Researcher: A phenylalanine on a strand of our target, a homing endonuclease, lies where several residues of a 92-residue minibinder converge.

The target: MLTQKELKSLLSYNADSGVFKWLVNKSISVKKGDVAGRKNKSNHITIMINGVRYQASHLAWLYVKGEMPSKAIDHINGIRSDNRIVNLREATLSQNAMNRIKAANNTSGYKGVSFHKQSGKWQASIKIDGKQKYLGLFSSPRQAHNAYVNAAKVIFGEFSRFC

The starting binder: ELDIDSVLDFDEDDIVNIQIVDFEKKLMAIMVVLEKDDSVSTFLFTKDKDDDTFTHIYVAVSKNGKQLFRKLTKKEAKKIYKKLMKAAEKFQ

This is the structural model for those sequences.
Amino acid sequence: MLTQKELKSLLSYNADSGVFKWLVNKSISVKKGDVAGRKNKSNHITIMINGVRYQASHLAWLYVKGEMPSKAIDHINGIRSDNRIVNLREATLSQNAMNRIKAANNTSGYKGVSFHKQSGKWQASIKIDGKQKYLGLFSSPRQAHNAYVNAAKVIFGEFSRFC
Amino acid sequence: ELDIDSVLDFDEDDIVNIQIVDFEKKLMAIMVVLEKDDSVSTFLFTKDKDDDTFTHIYVAVSKNGKQLFRKLTKKEAKKIYKKLMKAAEKFQ
């Protein structure tokens, strides 16, 4: 679980701009002082930390508030790349209720799927040789389940080749 | 009616996970998982131990309740191999 302390050791956050910058060299392409994150197709900024892709809005919340949001984060002005803390709010009860309706199918009906609070996404995993294997974080529980099904198909298809 | 060519022309931003999978110490594989709007695609890249290239690639696609699963041809595998390896360097 990513902590505020760990986050602050890796990234600096400017509340006036909403921008994260790296405090460390992470890879060949990620250097200290670089602006962290990339815009995805949905115009959200995401940042990869220790193999997990986080929404920058959730990281801003953790950075400023000391804990991850307990609900989805809304961008008040509608600009999903604007992660100034003053532009972020937790989803309303109506939005939370709608999310819970979707999630109810996942507590009992979807193998390998769980909600990942820190990213605000749905985690998929599959058990191979007695060990859980991480498959990724997805925008919906159905997408996470699709990843589980896909993994089962490609793994068992390849595995049967050695029978 | 899933179009494999559109799946092969993926955006690096669509990648949600890349990992090495080791099956009973006999097979080294790379699993790449993509998410697009309403679909999830999964590639499993394997090689024989004496081979420098991943020549066995399986793909599974799930979209709107429909599923596709098959092995890629050698041409298809070559088409995406460099793109995948470049993306893997940036994914970490």
């Amino acid at each position: 679980m990513l902590t505020q302390k760990e986050l602050k050791s890796l990234l600096s956050y400017n509340a006036d701009s909403g921008v994260f910058k790296w405090l460390v060299n992470k890879s060949i392409s990620v250097k200290k002082g670089d602006v962290a994150g990339r815009k995805n197709k949905s115009n959200h900024i995401t940042i990869m930390i220790n193999g997990v892709r986080y929404q920058a809005s959730h990281l801003a919340w953790l950075y400023v508030k000391g804990e991850m949001p307990s609900k989805a984060i809304d961008h008040i002005n509608g600009i999903r790349s604007d992660n100034r803390i003053v532009n972020l709010r937790e989803a309303t009860l109506s939005q939370n209720a709608m999310n819970r309706i979707k999630a109810a199918n996942n507590t009992s009906g979807y193998k390998g799927v769980s909600f990942h609070k820190q990213s605000g996404k749905w985690q998929a995993s599959i058990k191979i040789d007695g060990k859980q294997k991480y498959l990724g974080l997805f925008s919906s529980p159905r997408q996470a389940h699709n990843a589980y099904v896909n993994a089962a198909k490609v793994i068992f298809g390849e595995f049967s080749r050695f029978c | 009616e899933l179009d494999i060519d559109s799946v092969l022309d993926f955006d690096e931003d669509d990648i949600v996970n890349i990992q090495i999978v080791d099956f009973e110490k006999k097979l080294m594989a790379i699993m790449v998982v993509l998410e697009k709007d309403d679909s999830v695609s999964t590639f499993l890249f394997t090689k024989d131990k004496d081979d420098d290239t991943f020549t066995h690639i399986y793909v599974a696609v799930s979209k709107n309740g429909k599923q596709l699963f098959r092995k890629l041809t050698k041409k298809e595998a070559k088409k995406i191999y460099k793109k995948l390896m470049k993306a893997a360097e940036k994914f970490q």

Modeller: That is the target's Phe138. All structures and binding outcomes here are computed, and none is measured. Substitutions are always in the binder, and the partners they touch are the target's. Each design is compared with the baseline, the best so far.

Researcher: Binder Asn17, on strand 1, hydrogen-bonds to the Tyr134 backbone, and Ser62, on strand 4, to Asn150. What does N17D+S62D do?

Modeller: The model makes binding much less likely and finds no reliable pose. Burying two new charges may be costly.

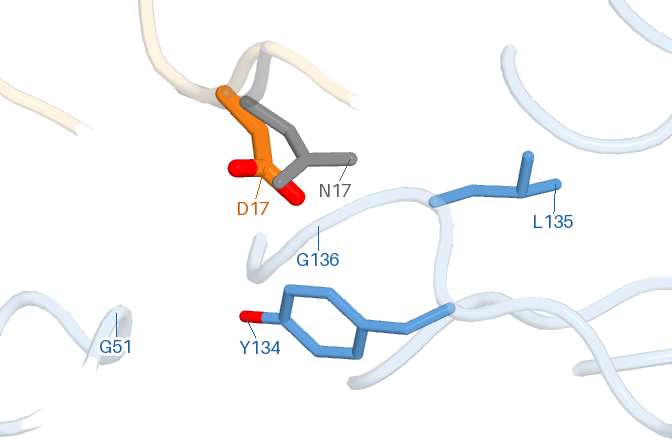
N17D overlaid on the earlier pose near Tyr134 and Leu135, with the old side chain gray, the new orange and target residues blue. These views use one predicted model apiece and draw its polar contacts as dashes; the text goes by what most predictions agree on, which may be fewer bonds.

Researcher: And Q67R+F69S, on strand 5? Gln67 hydrogen-bonds to Lys153, while Phe69 rests against Lys153 and Val154.

Modeller: Predicted binding is far less likely, with no dependable placement. Arginine may repel Lys153, and serine gives up the ring's packing.

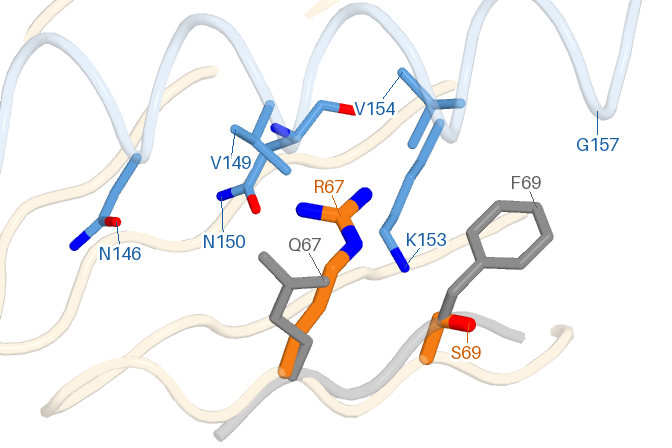
Q67R+F69S overlaid on the earlier pose near Lys153 and Val154.

Researcher: What about H56D+S62N? His56 only grazes Arg161, and Ser62 touches Asn146 as well as Asn150.

Modeller: The modelled chance is about the same, so the baseline stays. Asp56 has no lasting partner, while Asn62 hydrogen-bonds to Asn146, perhaps replacing the bond to Asn150.

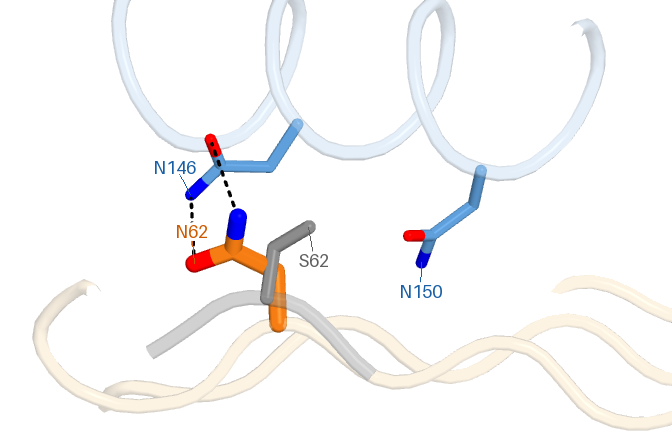
S62N beside Asn146 and Asn150.

Researcher: Glu35, on strand 2, lies against Phe138 and hydrogen-bonds to Ser139. Ala60's backbone bonds to Asn150. How does E35L+A60V fare?

Modeller: It is less likely to bind, by the model. The pose shifts, Leu35 loses contact, and Val60 touches Asn150 and Val154 without the backbone bond. Leucine's inability to supply glutamate's hydrogen bonds may contribute.

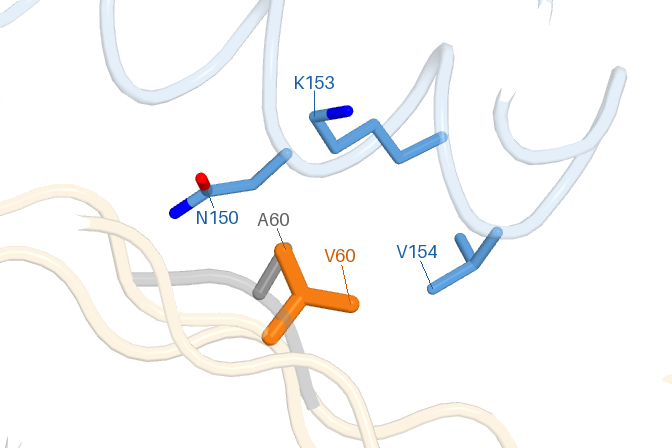
A60V near Asn150 and Val154.

Researcher: Then E35D+S39D, changing that glutamate and a serine whose backbone bonds to Gln143?

Modeller: Binding becomes much less likely in the prediction. In a shifted pose, Asp35 just brushes Phe138 and Asp39 has no steady partner. Aspartate is probably too short to reach Ser139.

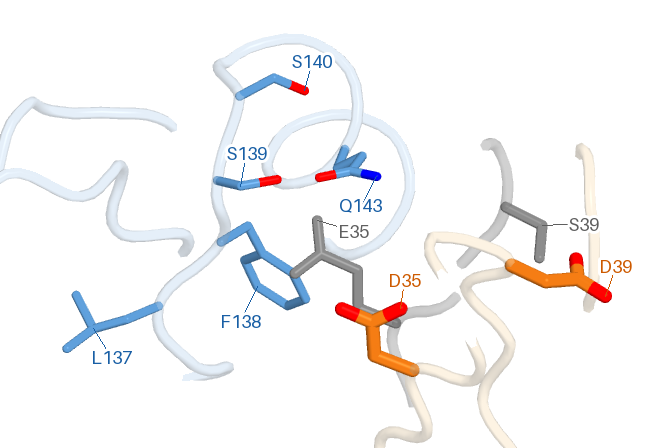
E35D+S39D near Phe138, Ser139 and Gln143.

Researcher: And N17S+L27H? Asn17 sits against Tyr134 and Leu135, and Leu27, on strand 2, against Glu158 and Phe162.

Modeller: This design is more likely to bind, by the model, and becomes the baseline. Ser17 hydrogen-bonds to the Leu135 backbone, His27 to Glu158, and binder Ile20's backbone to Lys133. A smaller residue may let strand 1 settle, and histidine offers the carboxylate a donor. Either could be responsible.

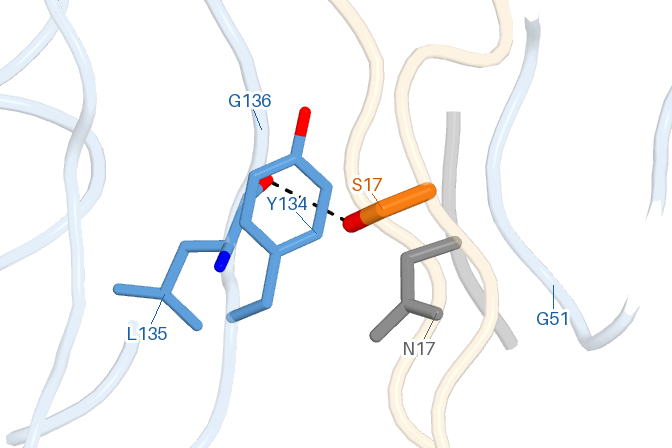
N17S beside Tyr134 and Leu135.

Researcher: On strand 3, Leu44 contacts Val154, Ile155 and Glu158, and Thr46 contacts Glu158. What happens with L44Y+T46N?

Modeller: The model finds it far less likely to bind. Tyr44 keeps Val154 and Ile155, but both positions lose Glu158. The ring may fit poorly against this helix.

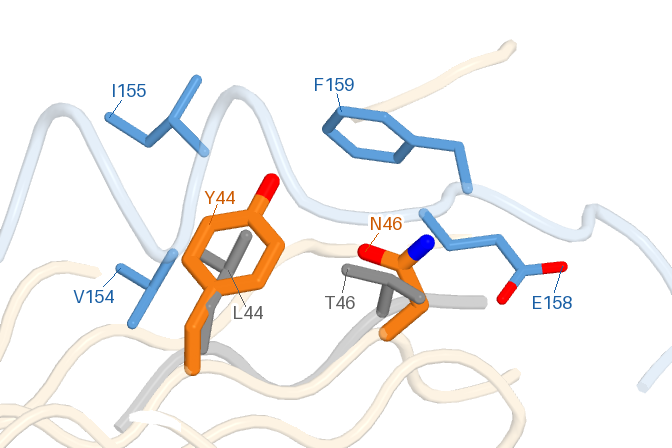
L44Y+T46N near Val154, Ile155 and Glu158.

Researcher: Ile18 makes a backbone-to-backbone hydrogen bond with Gly51, and Ser62 still bonds to Asn150. What of I18T+S62T?

Modeller: Its computed chance of binding drops sharply. Thr62 preserves serine's contacts, whereas Thr18 loses Gly51. That suggests position 18 matters, though threonine's extra methyl at 62 could also hurt.

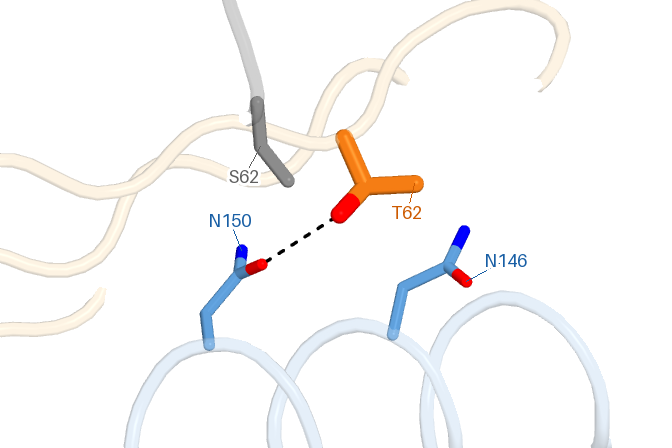
S62T beside Asn146 and Asn150.

Researcher: How about I15Y+E35D? Loop residue Ile15 bonds through its backbone to Arg53, and Glu35 now bonds to both Ser139 and Gln143.

Modeller: The model rates binding less likely. Tyr15 loses Arg53, and Asp35 touches Phe138 without the hydrogen bonds, again suggesting insufficient reach.

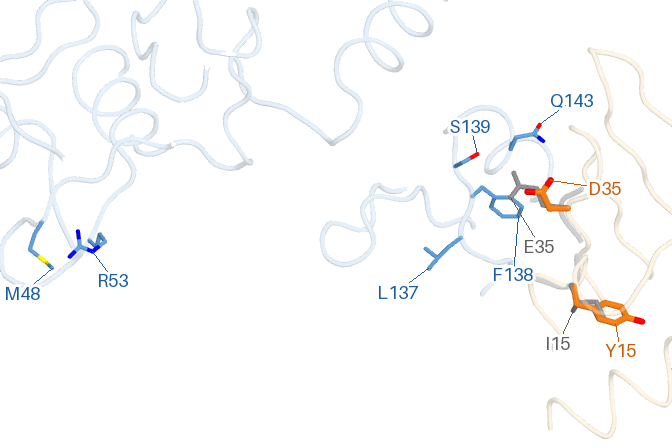
I15Y+E35D near Arg53, Phe138 and Ser139.

Researcher: Val33, on strand 2, leans on Phe138, while Lys86, in helix 2, has no regular partner. What does V33N+K86E give?

Modeller: A design the model considers more likely to bind, so both substitutions join the baseline. Asn33 trades Phe138 for a hydrogen bond to the Leu135 backbone, which plausibly suits its amide. Glu86 stays without a partner, but nearby binder Glu89 gains a bond to Ser27, so the credit cannot be assigned.

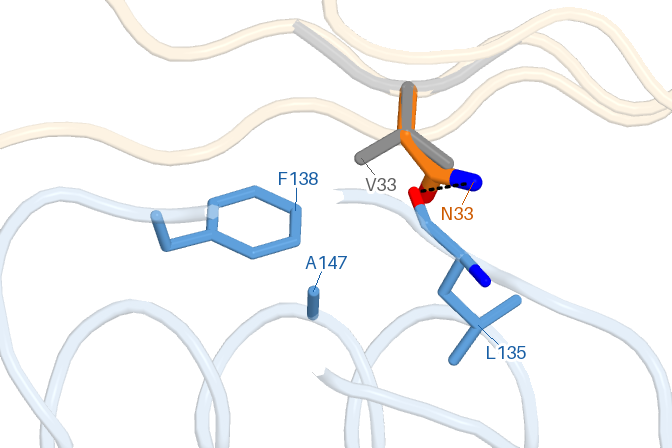
V33N near Leu135 and Phe138.

Researcher: And Y58T+F69Y? Tyr58 covers Val154, Gly157 and Glu158 and bonds to the Gly157 backbone. Phe69 meets Lys153 and Val154.

Modeller: Predicted binding is about as likely as before, and the baseline stands. Tyr69 keeps the ring's contacts, while Thr58 scarcely reaches the helix. Tyr58's contacts seem dispensable, at least in this pairing.

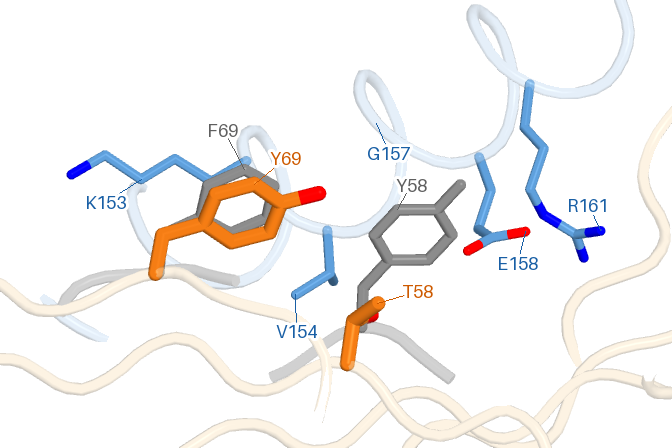
Y58T+F69Y near Lys153, Val154 and Glu158.

Researcher: Loop residue Glu12 forms a salt bridge with Arg38 and a backbone bond to Arg53. Thr42 hydrogen-bonds to Asn150. What about E12V+T42S?

Modeller: By the model, binding is much less likely. Val12 loses its partners, neighbouring binder Asp11 and Asp13 lose Lys41, and Ser42 touches Asn150 without bonding. Removing the charge may unseat the acidic loop.

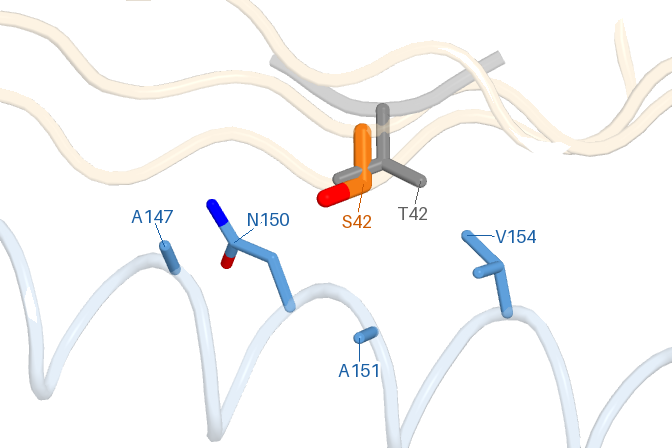
T42S near Asn150 and Val154.

Researcher: How does I18Y+F23K fare? Ile18 touches Met48 and Gly51, and Phe23, also on strand 1, touches Ile155, Glu158 and Phe159.

Modeller: The modelled likelihood of binding falls. Tyr18 retains its contacts, but Lys23 makes none that last. Lysine probably substitutes poorly for a ring on this largely hydrophobic patch.

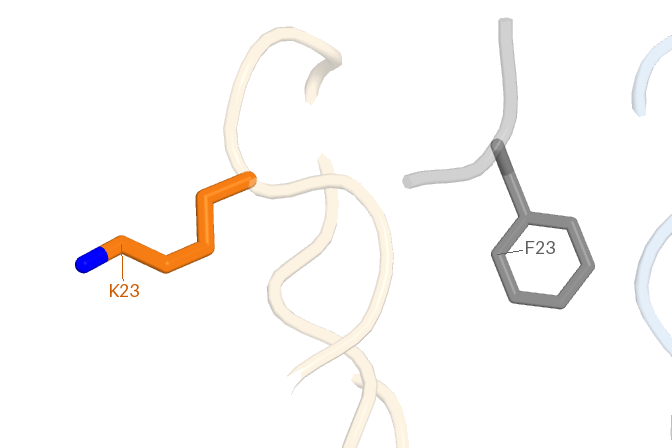
F23K with the old binder overlaid on the new pose, and no target residue near enough to draw.

Researcher: And L44I+K71R? Leu44 spans Val154, Ile155 and Glu158, while Lys71 has no stable contact.

Modeller: That is far less likely to bind, the model says. Ile44 keeps only Val154, and Arg71 gains nothing. Together with the tyrosine result, this suggests leucine's shape matters beyond its hydrophobicity.

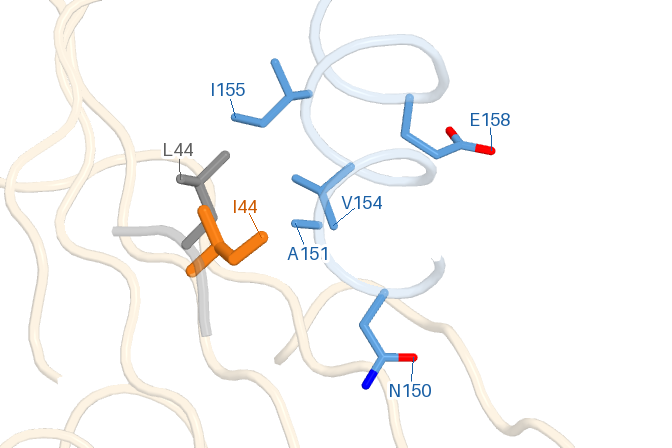
L44I near Val154, Ile155 and Glu158.

Researcher: What about E12F+E35L, replacing the glutamates that engage Arg38 and Ser139?

Modeller: The prediction is a lower chance of binding. Phe12 keeps only the backbone bond to Arg53, and Leu35 touches Phe138 and Gln143 without hydrogen bonds. Packing apparently cannot replace these polar interactions.

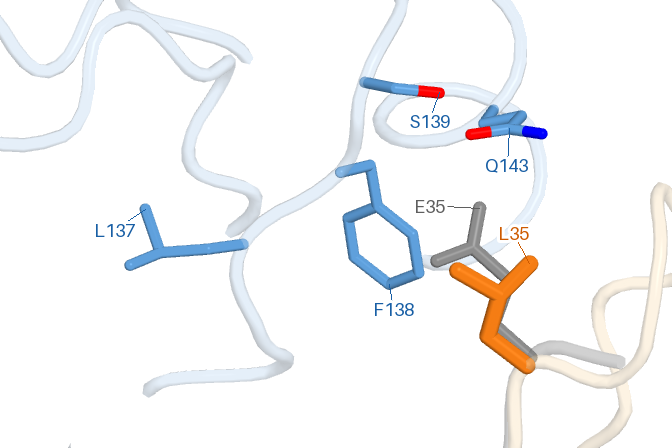
E35L near Phe138, Ser139 and Gln143.

Researcher: And E12D+S17T, changing Arg38's salt-bridge partner and the serine bonded to Leu135?

Modeller: It is less likely to bind, by the model. Asp12 keeps the salt bridge but packs less against Arg38, and Thr17 keeps serine's contacts. Farther away, binder Phe23 and His27 lose Glu158. The local contacts do little to explain this result.

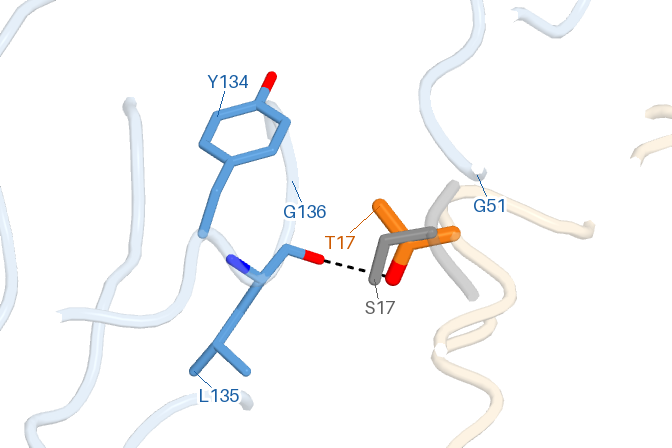
S17T beside Tyr134 and Leu135.

Researcher: Which design is best overall?

Modeller: The one carrying N17S+L27H+V33N+K86E. The model finds it far more likely to bind than the start and is confident in its interface.

Its sequence: ELDIDSVLDFDEDDIVSIQIVDFEKKHMAIMVNLEKDDSVSTFLFTKDKDDDTFTHIYVAVSKNGKQLFRKLTKKEAKKIYKKLMEAAEKFQ

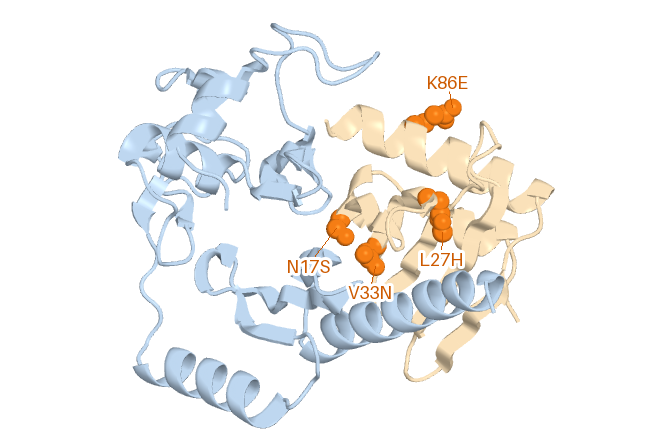
The final complex, with the target pale blue, the binder pale orange and the changed side chains as orange spheres.

Researcher: So what does this target want from a binder?

Modeller: The predictions favor small polar side chains facing the Leu135 backbone, serine at binder position 17 and asparagine at 33. Beside Phe138 they favor Glu35, long enough to reach Ser139 and Gln143. Along the target's helix, they favor Phe23 and Leu44 against Ile155, a ring at 69 over Val154, His27 as a donor to Glu158, and Thr42 and Ser62 bonding to Asn150, with asparagine tolerated at 62. An acidic loop containing Glu12 complements Arg38 and Lys41.

They disfavor shortening Glu12 or Glu35 or making either hydrophobic, reshaping Leu44, adding charge at 17, 23 or 62, and losing the backbone bonds at 15 and 18. Since the substitutions come in pairs, each single-position preference remains an inference.